# Designing a minibinder for a biotin ligase

A tyrosine in the target's last helix is the landmark of this site, its ring offering a broad surface for a binder to lean on. The target is an alphaproteobacterial biotin--[biotin carboxyl-carrier protein] ligase, possibly just one domain of it, and the binder is a helical protein of 79 residues.

Target sequence: MRRTERLFQIIQILRSTKAPITGRELADELEISLSTLYRDMAELHAQRIPITGEAGVGYVLDDGYDMPPLMFTPDELEAAALGAAWVASEADPSLSRAARDLVAKLSSAIPKELRPVVLNASSKPIQTRASVKERFDGALLRHAIRERYRLQLIYADHDGQVTDRLVWPLFIAFLDRTRYLVAWCETKQDYRHFKTERVQELKVLAEKYPSRRTALLKGWEEDTARRYSGQ

Starting binder: GDEERRKKLLEFYLGLFATLLREKDHKGAIAVAEIMLKNSKDPQEAYSEISKVLAEVKKEDDDPDFFVAMMYLLKKLLN

Predicted starting complex, target first:
Amino acid sequence: MRRTERLFQIIQILRSTKAPITGRELADELEISLSTLYRDMAELHAQRIPITGEAGVGYVLDDGYDMPPLMFTPDELEAAALGAAWVASEADPSLSRAARDLVAKLSSAIPKELRPVVLNASSKPIQTRASVKERFDGALLRHAIRERYRLQLIYADHDGQVTDRLVWPLFIAFLDRTRYLVAWCETKQDYRHFKTERVQELKVLAEKYPSRRTALLKGWEEDTARRYSGQ
Amino acid sequence: GDEERRKKLLEFYLGLFATLLREKDHKGAIAVAEIMLKNSKDPQEAYSEISKVLAEVKKEDDDPDFFVAMMYLLKKLLN
């Protein structure tokens, strides 16, 4: 069992009971030595988890402790920080803002000694081209995807021909700094892919589409394999 | 040697891939890319080179239905 998982389990055990639990009882339940448990309790104390008591008397978690912190390794925090930086440089403005806010919230929710891992990350993305801005609010599109709303798109194809499309949005593909909406198109009765920068207008309709999104995604994978695989 | 022959073969397939893309022979292009990935001793190198050619052709003629499908299929092969 990883140490971080073990620390989380100690907190959960202490939260599940109002009576003090001895160090021996905790060690027995976790199947660890008493010396390992004492090290873990020292670590929890260093993280300012409000545990009171002593090994022979019993440990109690303060009733006012609402939520144990998420226990992250430095590598997990670096991965999160790098991922958020990538989103901040690649995504629509509202998601990019959310990525920066996430980093700020994460840094305040983790132990003080780990904050530099997030705030002064050892890895960062370097972009050579700016992302193209869309003519619609990206949050609207992501909302429609999550809630399975139908969309009306006014779409300019490669030749500049403007078409009106009714679609069931499935996901946004990020491909080589370009964003594509993958959707089932009612107009064409087929899966279609729309370069989001070519969408001139996006209107979220009141009706949800009838199919489950997961079923449509599986259908898209199967259609893609059938259409382009020679096997 | 063997390394020089491998690089020349990669260059040949990349040229064929680019030609097929520009001729809009999408199934042919996918088939060549699959061969390059499956037969490569370094699939990550082959994927990187395929991606460069694709990015160049995409600048000239971006077909969303094809390019999304292509990258999805190639990513599956890389895994």
């Amino acid at each position: 069992m990883r140490r971080t998982e073990r620390l989380f389990q100690i907190i959960q055990i202490l939260r599940s009971t109002k009576a003090p639990i001895t160090g021996r009882e905790l060690a027995d339940e976790l199947e660890i030595s008493l010396s390992t448990l004492y090290r873990d309790m020292a670590e929890l104390h260093a993280q300012r988890i409000p545990i009171t008591g002593e090994a022979g008397v019993g440990y109690v978690l303060d009733d006012g402790y609402d939520m144990p912190p998420l226990m992250f390794t430095p590598d997990e925090l670096e991965a999160a920080a790098l991922g958020a930086a990538w989103v901040a440089s690649e995504a629509d403005p509202s998601l990019s803002r959310a990525a920066r806010d996430l980093v700020a919230k994460l840094s305040s929710a983790i132990p003080k000694e780990l904050r530099p891992v997030v705030l002064n990350a050892s890895s960062k993305p370097i972009q050579t081209r700016a992302s193209v801005k869309e003519r619609f609010d990206g949050a609207l599109l992501r909302h429609a995807i999550r809630e399975r709303y139908r969309l009306q798109l006014i779409y300019a194809d490669h030749d500049g021909q403007v078409t009106d499309r009714l679609v069931w949005p499935l996901f946004i593909a990020f491909l080589d700094r370009t964003r594509y909406l993958v959707a089932w198109c009612e107009t064409k009765q087929d899966y279609r892919h729309f370069k989001t920068e070519r969408v001139q207008e996006l209107k979220v309709l009141a009706e949800k589409y009838p199919s489950r999104r997961t079923a449509l995604l599986k259908g898209w994978e199967e259609d893609t394999a059938r259409r382009y695989s020679g096997q | 040697g063997d390394e020089e022959r491998r690089k020349k073969l990669l260059e040949f397939y990349l040229g064929l891939f680019a030609t097929l893309l520009r001729e809009k022979d999408h199934k042919g292009a996918i088939a060549v890319a699959e061969i390059m990935l499956k037969n490569s001793k370094d699939p990550q190198e082959a994927y990187s080179e395929i991606s460069k050619v694709l990015a160049e052709v995409k600048k000239e003629d971006d077909d969303p239905d094809f390019f999304v499908a292509m990258m999805y299929l190639l990513k599956k092969l890389l895994n």

All structures and outcomes here are computed predictions, not laboratory measurements.

At the start, the binder's helices 2 and 4 meet that tyrosine, Y228. Helix 4 also lies across the target's strand residues L175, Y180, R192 and H193, while helix 3 and the following loop reach D176 and K195. Each step mutates the binder and is compared with the working design, the best so far.

## Step 1: K58H+F67Y+L73F

The binder's K58 forms a salt bridge with the target's D176, F67 grazes L175, and L73 rests on T224 and Y228. These mutations are predicted to make the binder more potent, and all are carried forward. H58 trades the bridge for a hydrogen bond to Y180, Y67 packs against L175 and Y180, and F73 covers A225, Y228 and S229. Broader aromatic packing may explain the gain.

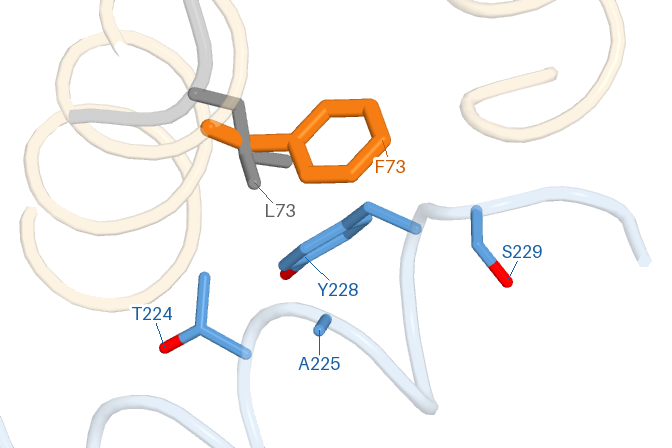
L73F beside the target's T224, A225, Y228 and S229, with the old side chain gray, the new one orange and target residues blue. Here and below, any dashes link polar atoms that lie close in one sampled model; the text follows the consensus of the predictions, so the two can differ.

## Step 2: H58R+D65K+A69L

H58 hydrogen-bonds to the target's Y180, D65 pairs with R192 and bonds to H193, and A69 sits against Y228. Predicted engagement wanes sharply. The variant has no reliable placement on the target. Lysine would face a like charge at R192, and leucine may crowd Y228.

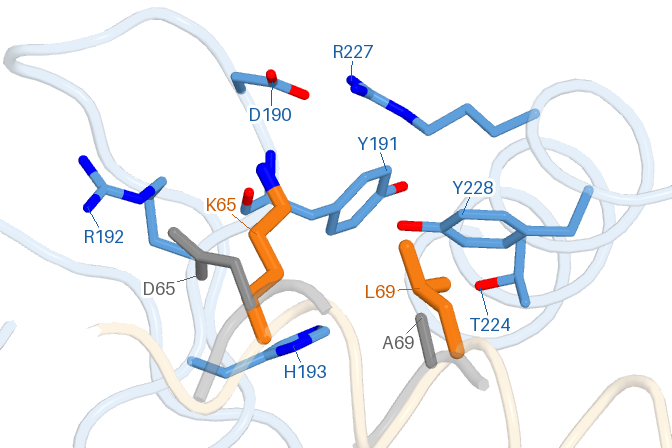
D65K+A69L overlaid on the earlier pose, near the target's R192, H193, T224 and Y228.

## Step 3: D62N+Y72L

D62 forms salt bridges with the target's K195 and R198, while Y72 lies on W220 and hydrogen-bonds to E221. The variant shows far poorer predicted binding. No dependable pose emerges, perhaps because asparagine lacks the charge, or leucine the ring and hydroxyl.

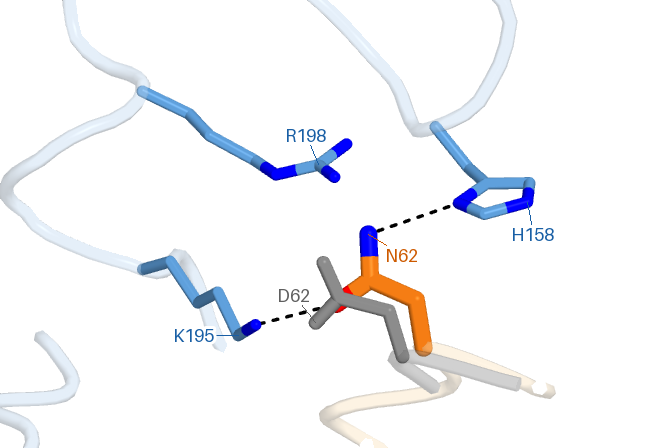
D62N with the target's H158, K195 and R198.

## Step 4: Y67F+A69G+M71A

Y67 touches the target's L175 and Y180, A69 touches Y228, and M71 touches L175. Predicted potency stays about equal, and the working design stands. F67 and A71 preserve their contacts, but G69 hardly reaches Y228. Small gains and losses may cancel.

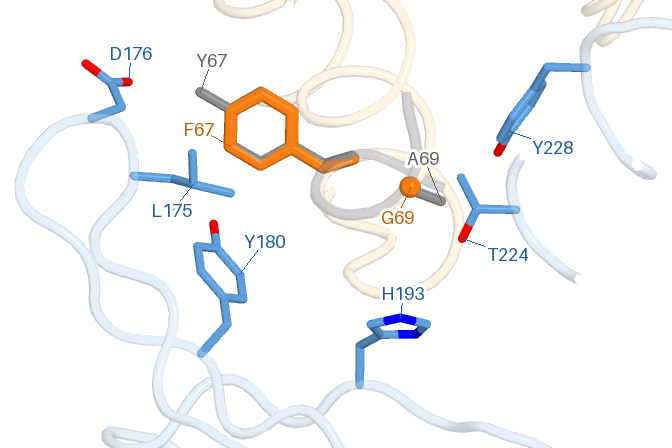
Y67F+A69G among the target's L175, Y180, T224 and Y228.

## Step 5: M71A+F73L

M71 leans on the target's L175, and F73 on A225, Y228 and S229. Modelled engagement intensifies, and both mutations are kept. A71 still reaches L175, and the restored L73 fits against T224, A225 and Y228. Neither position seems to need the extra bulk, so step 1 may have owed its gain to the other mutations.

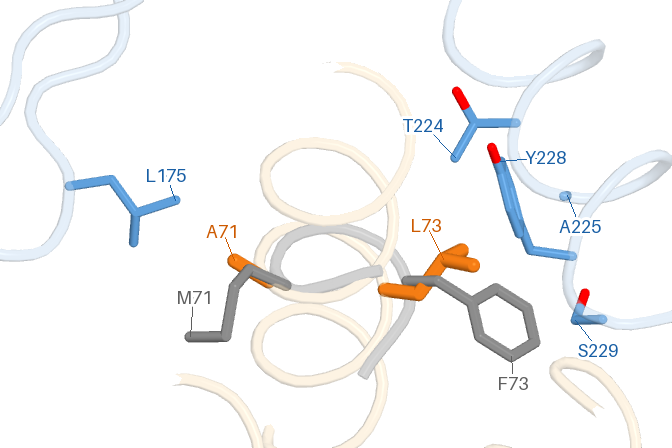
M71A+F73L with the target's L175, T224, A225 and Y228.

## Step 6: P64A+D65Y+L73Y

P64 packs against the target's Y180 and H193, D65 pairs with R192, and L73 lies along the last helix. The variant shows much poorer computed binding. A64 loses H193, Y73 only brushes the helix, and Y65 abandons R192 to hydrogen-bond with D223 and R227. The new bonds apparently cannot replace the lost salt bridge and packing.

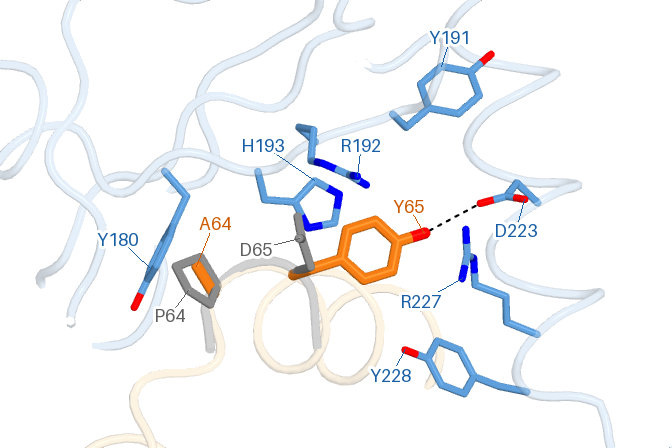
P64A+D65Y near the target's Y180, R192, H193, D223 and R227.

## Step 7: R5K+L10Q+Y47K

The binder's R5 and L10, in helix 1, and Y47, in helix 3, make no lasting contact with the target. The mutations are predicted to render the binder less potent. Their new side chains also stay clear, so direct contacts do not explain the loss. Replacing leucine and tyrosine with polar residues might loosen the binder's fold.

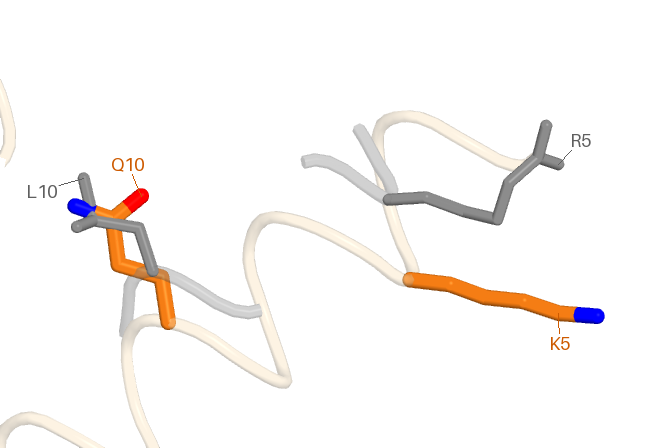
R5K+L10Q, with no target residue near enough to draw.

## Step 8: H26S+K75Q

H26 rests on the target's Y228, while K75 has no regular partner. Predicted engagement intensifies, and the pair joins the working design. S26 keeps the packing and adds a hydrogen bond to the Y228 backbone, and Q75 stays out of contact. The small hydroxyl side chain is the likelier cause, though it is not tested alone.

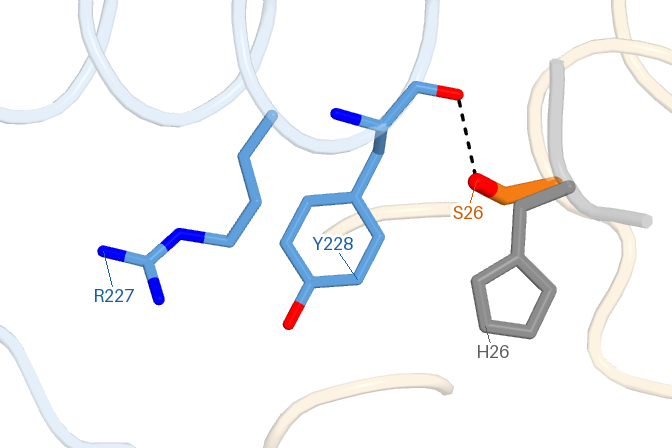
H26S beside the target's R227 and Y228.

## Step 9: D65L+V68M

D65 engages the target's R192 and H193, and V68 nestles against L175, Y180 and H193. The variant shows far poorer predicted binding. It finds no convincing pose. Leucine cannot form a salt bridge, and methionine may be too long for valine's space.

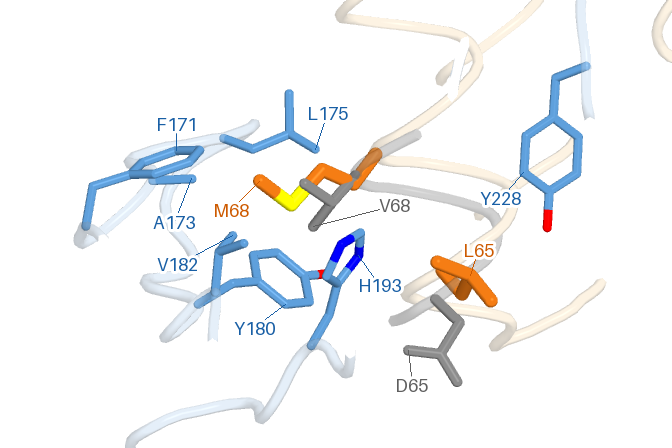
D65L+V68M with the target's L175, Y180, V182 and H193.

## Step 10: S26Y+D65H+A69Q

S26 bonds to the target's Y228 backbone, A69 touches its side, and D65 pairs with R192. These mutations are expected to make the binder much less potent. Y26 loses the backbone bond and H65 the salt bridge, although Q69 reaches H193, W220, D223 and T224. A side chain can touch more of the target without improving the overall fit.

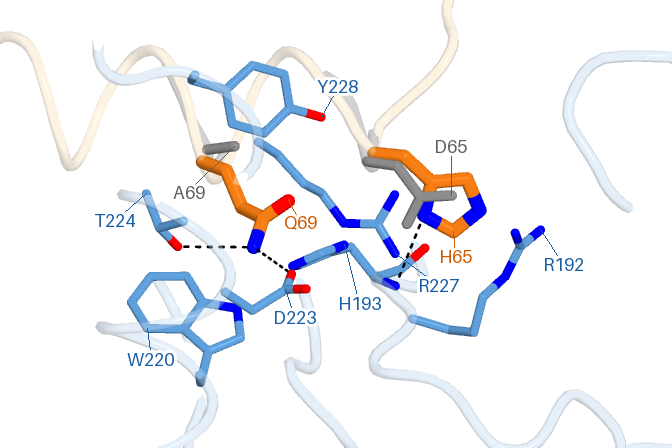
D65H+A69Q among the target's R192, H193, W220, D223 and T224.

## Step 11: Y67F+A69G

Y67 packs against the target's L175 and Y180, and A69 against Y228. Computed engagement wanes. F67 keeps its partners, while G69 scarcely meets Y228; glycine also tends to destabilize helices. In step 4, M71A may have offset this cost, but here the working design already has A71.

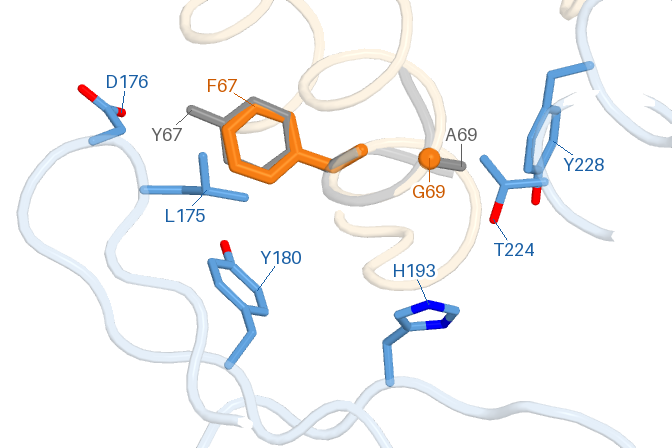
Y67F+A69G near the target's L175, Y180, T224 and Y228.

## Step 12: R5K+K27Q+A55N

R5 is away from the interface, K27 touches the target's S229 and G230 and bonds backbone to backbone with Y228, and A55 skims D176. Predicted binding is essentially unchanged, so nothing is adopted. Q27 keeps lysine's contacts, as suits a bond that needs no side chain, and N55 settles against D176. With K5 tolerated here, suspicion for step 7 shifts to L10Q or Y47K.

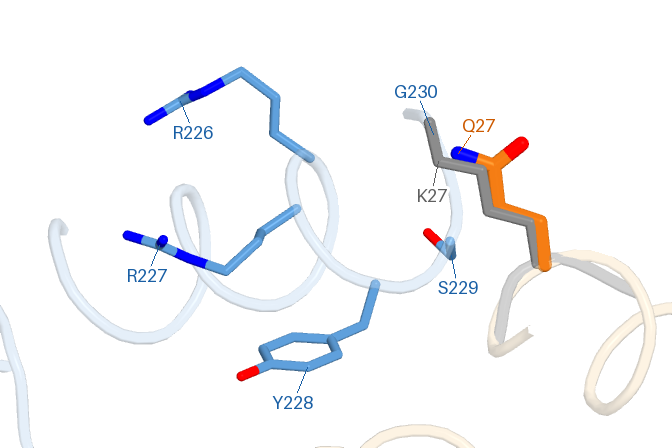
K27Q beside the target's Y228, S229 and G230.

## Step 13: I30L+A55N+H58R

I30 touches the target's S229, A55 just reaches D176, and H58 bonds to Y180. The trio is predicted to make the binder more potent and is carried forward. L30 stays on S229 and N55 packs against D176. R58 lies on L175, pairs with D176 and hydrogen-bonds to T178 and Y180, while the binder's K59 also gains a bridge to D176.

Arginine plausibly combines the original lysine's charge with histidine's bond to Y180. Its presence here suggests that D65K or A69L drove the loss in step 2.

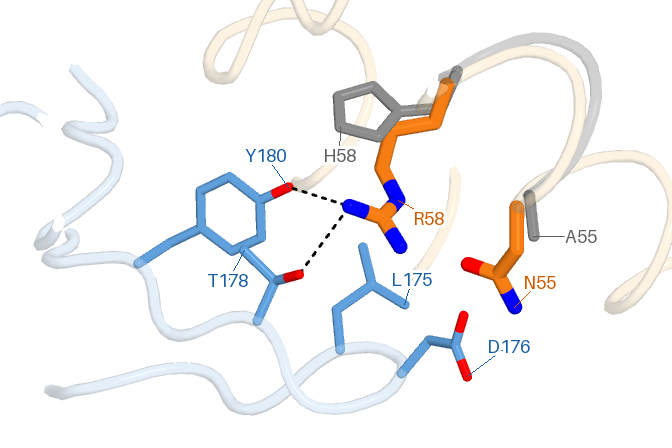
A55N+H58R with the target's L175, D176, T178 and Y180.

## Step 14: S26Y+P64Q+A69M

S26 and A69 contact the target's Y228, and P64 sits on Y180 and H193. Modelled engagement falls steeply. Y26 forfeits the backbone bond, Q64 leaves H193 for Y155 and K195, and M69 spreads from H193 to Y228. The binder's R58 also loses its bridge to D176, suggesting that the larger side chains shift the whole binder.

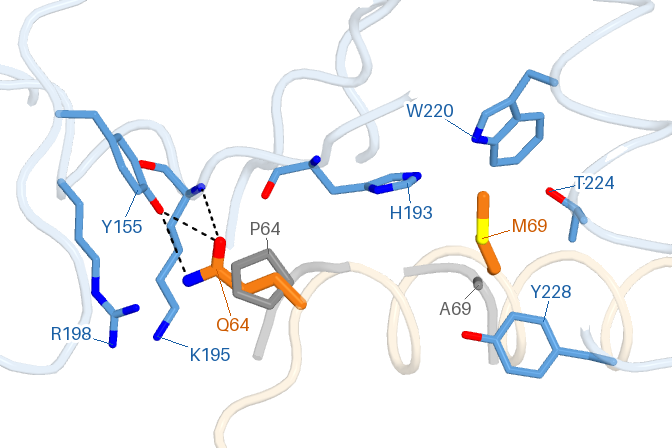
P64Q+A69M among the target's Y155, H193, K195, W220 and Y228.

## Step 15: R58E+V68T+L73E

R58 pairs with the target's D176, V68 packs against Y180 and H193, and L73 against T224, A225 and Y228. The variant shows far poorer predicted binding. Its placement is uncertain. E58 would repel D176, and T68 and E73 would put polar groups where hydrocarbon had packed.

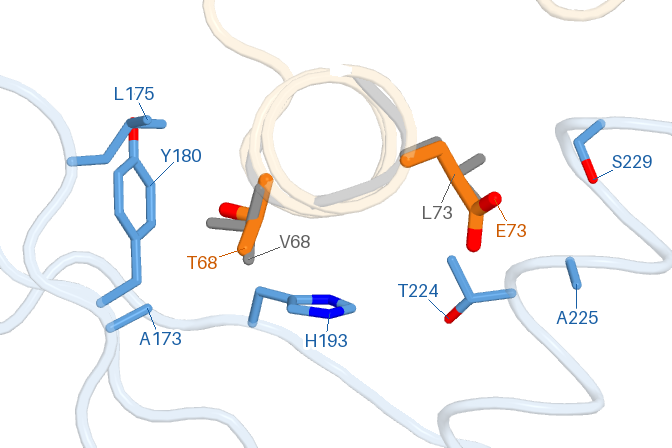
V68T+L73E near the target's Y180, H193, T224 and A225.

## Step 16: P64V+V68W+A69Q

P64 and V68 share the target's Y180 and H193, and A69 abuts Y228. The mutations are expected to leave the binder far less potent. No trustworthy pose results. All three add bulk to a closely fitted face of helix 4, which may hold it off the target.

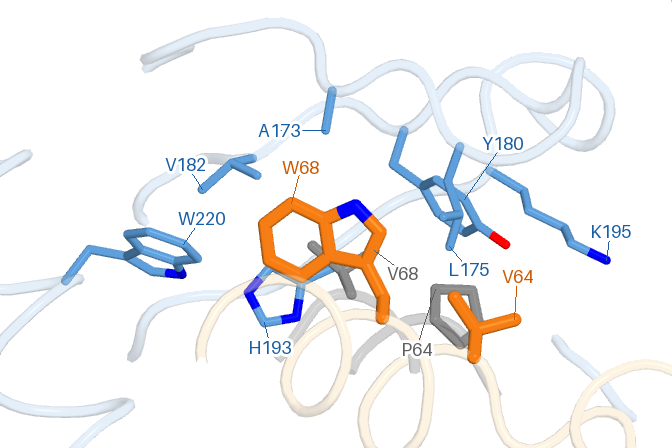
P64V+V68W with the target's L175, Y180, V182 and H193.

## Step 17: L30Y+D62Q+Y67I

L30 touches the target's S229, D62 engages Y180, K195 and R198, and Y67 now only grazes L175. Predicted engagement drops markedly. Y30 stays on S229 and I67 remains marginal, but Q62 has no lasting contact. As in step 3, the missing negative charge is a likely culprit.

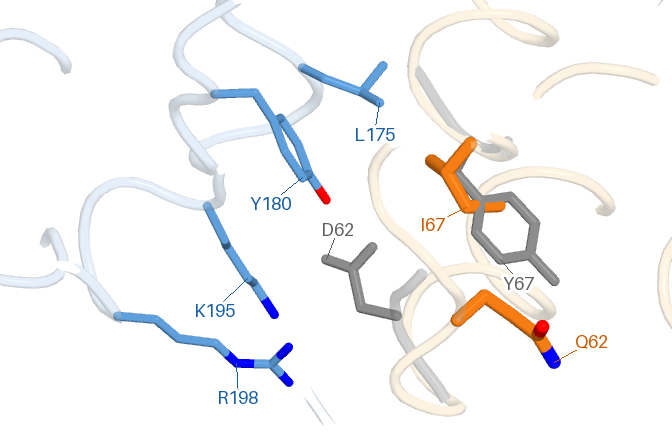
D62Q+Y67I near the target's L175, Y180, K195 and R198.

## Step 18: D62Y+Y72H

D62 pairs with the target's K195, and Y72 lies on W220 and E221. The variant shows much poorer computed binding. H72 keeps both partners and hydrogen-bonds to E221, whereas Y62 turns toward Y155, H158 and R198 without a salt bridge. This again points to position 62, though the mutations are not separated.

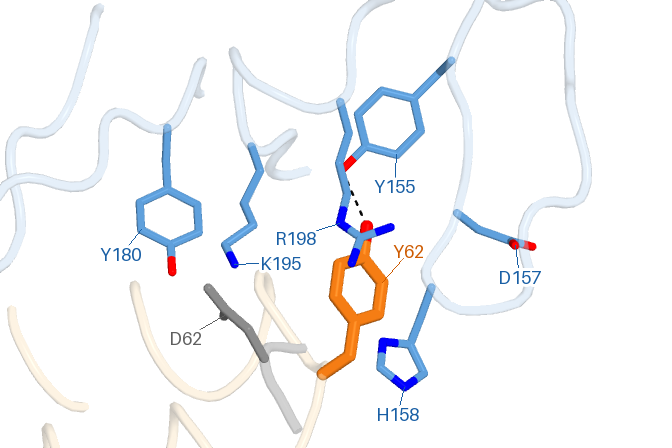
D62Y among the target's Y155, H158, K195 and R198.

## What this target wants from a binder

The best design comes from step 13 and carries H26S+I30L+A55N+K58R+F67Y+M71A+K75Q relative to the start. Its interface is modelled with confidence, and its predicted binding is far better than the starting binder's.

Final binder: GDEERRKKLLEFYLGLFATLLREKDSKGALAVAEIMLKNSKDPQEAYSEISKVLNEVRKEDDDPDFYVAMAYLLQKLLN

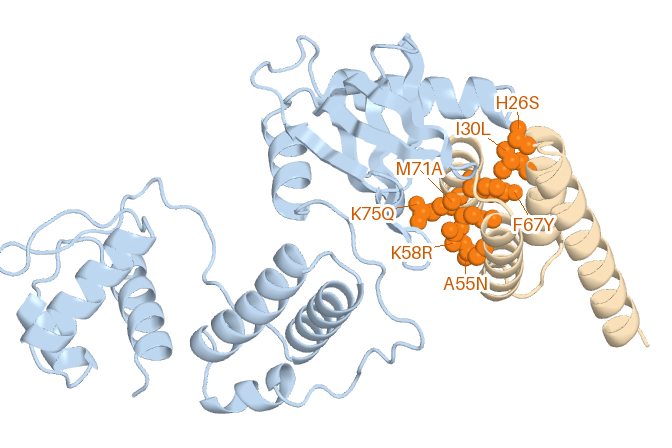
The final complex, with the target pale blue, the binder pale orange and side chains that differ from the start as orange spheres.

The predictions favor matched charges: the binder's D62 facing the target's K195 and R198, D65 facing R192, and R58 facing D176. Every variant that replaces either aspartate is predicted to bind far worse, though always alongside other mutations.

They also favor compact, nonpolar side chains on helix 4: P64 and V68 against the target's Y180 and H193, A71 against L175, and A69 and L73 against Y228. The binder's Y72 supplies a ring for W220, and the small, polar S26 bonds to the Y228 backbone.

The predictions argue against removing those charges, enlarging positions 26, 64, 68 or 69, shrinking 69 to glycine, or putting acids at 58 and 73. Hydrophobic residues away from the interface, such as the binder's L10 and Y47, also appear worth preserving.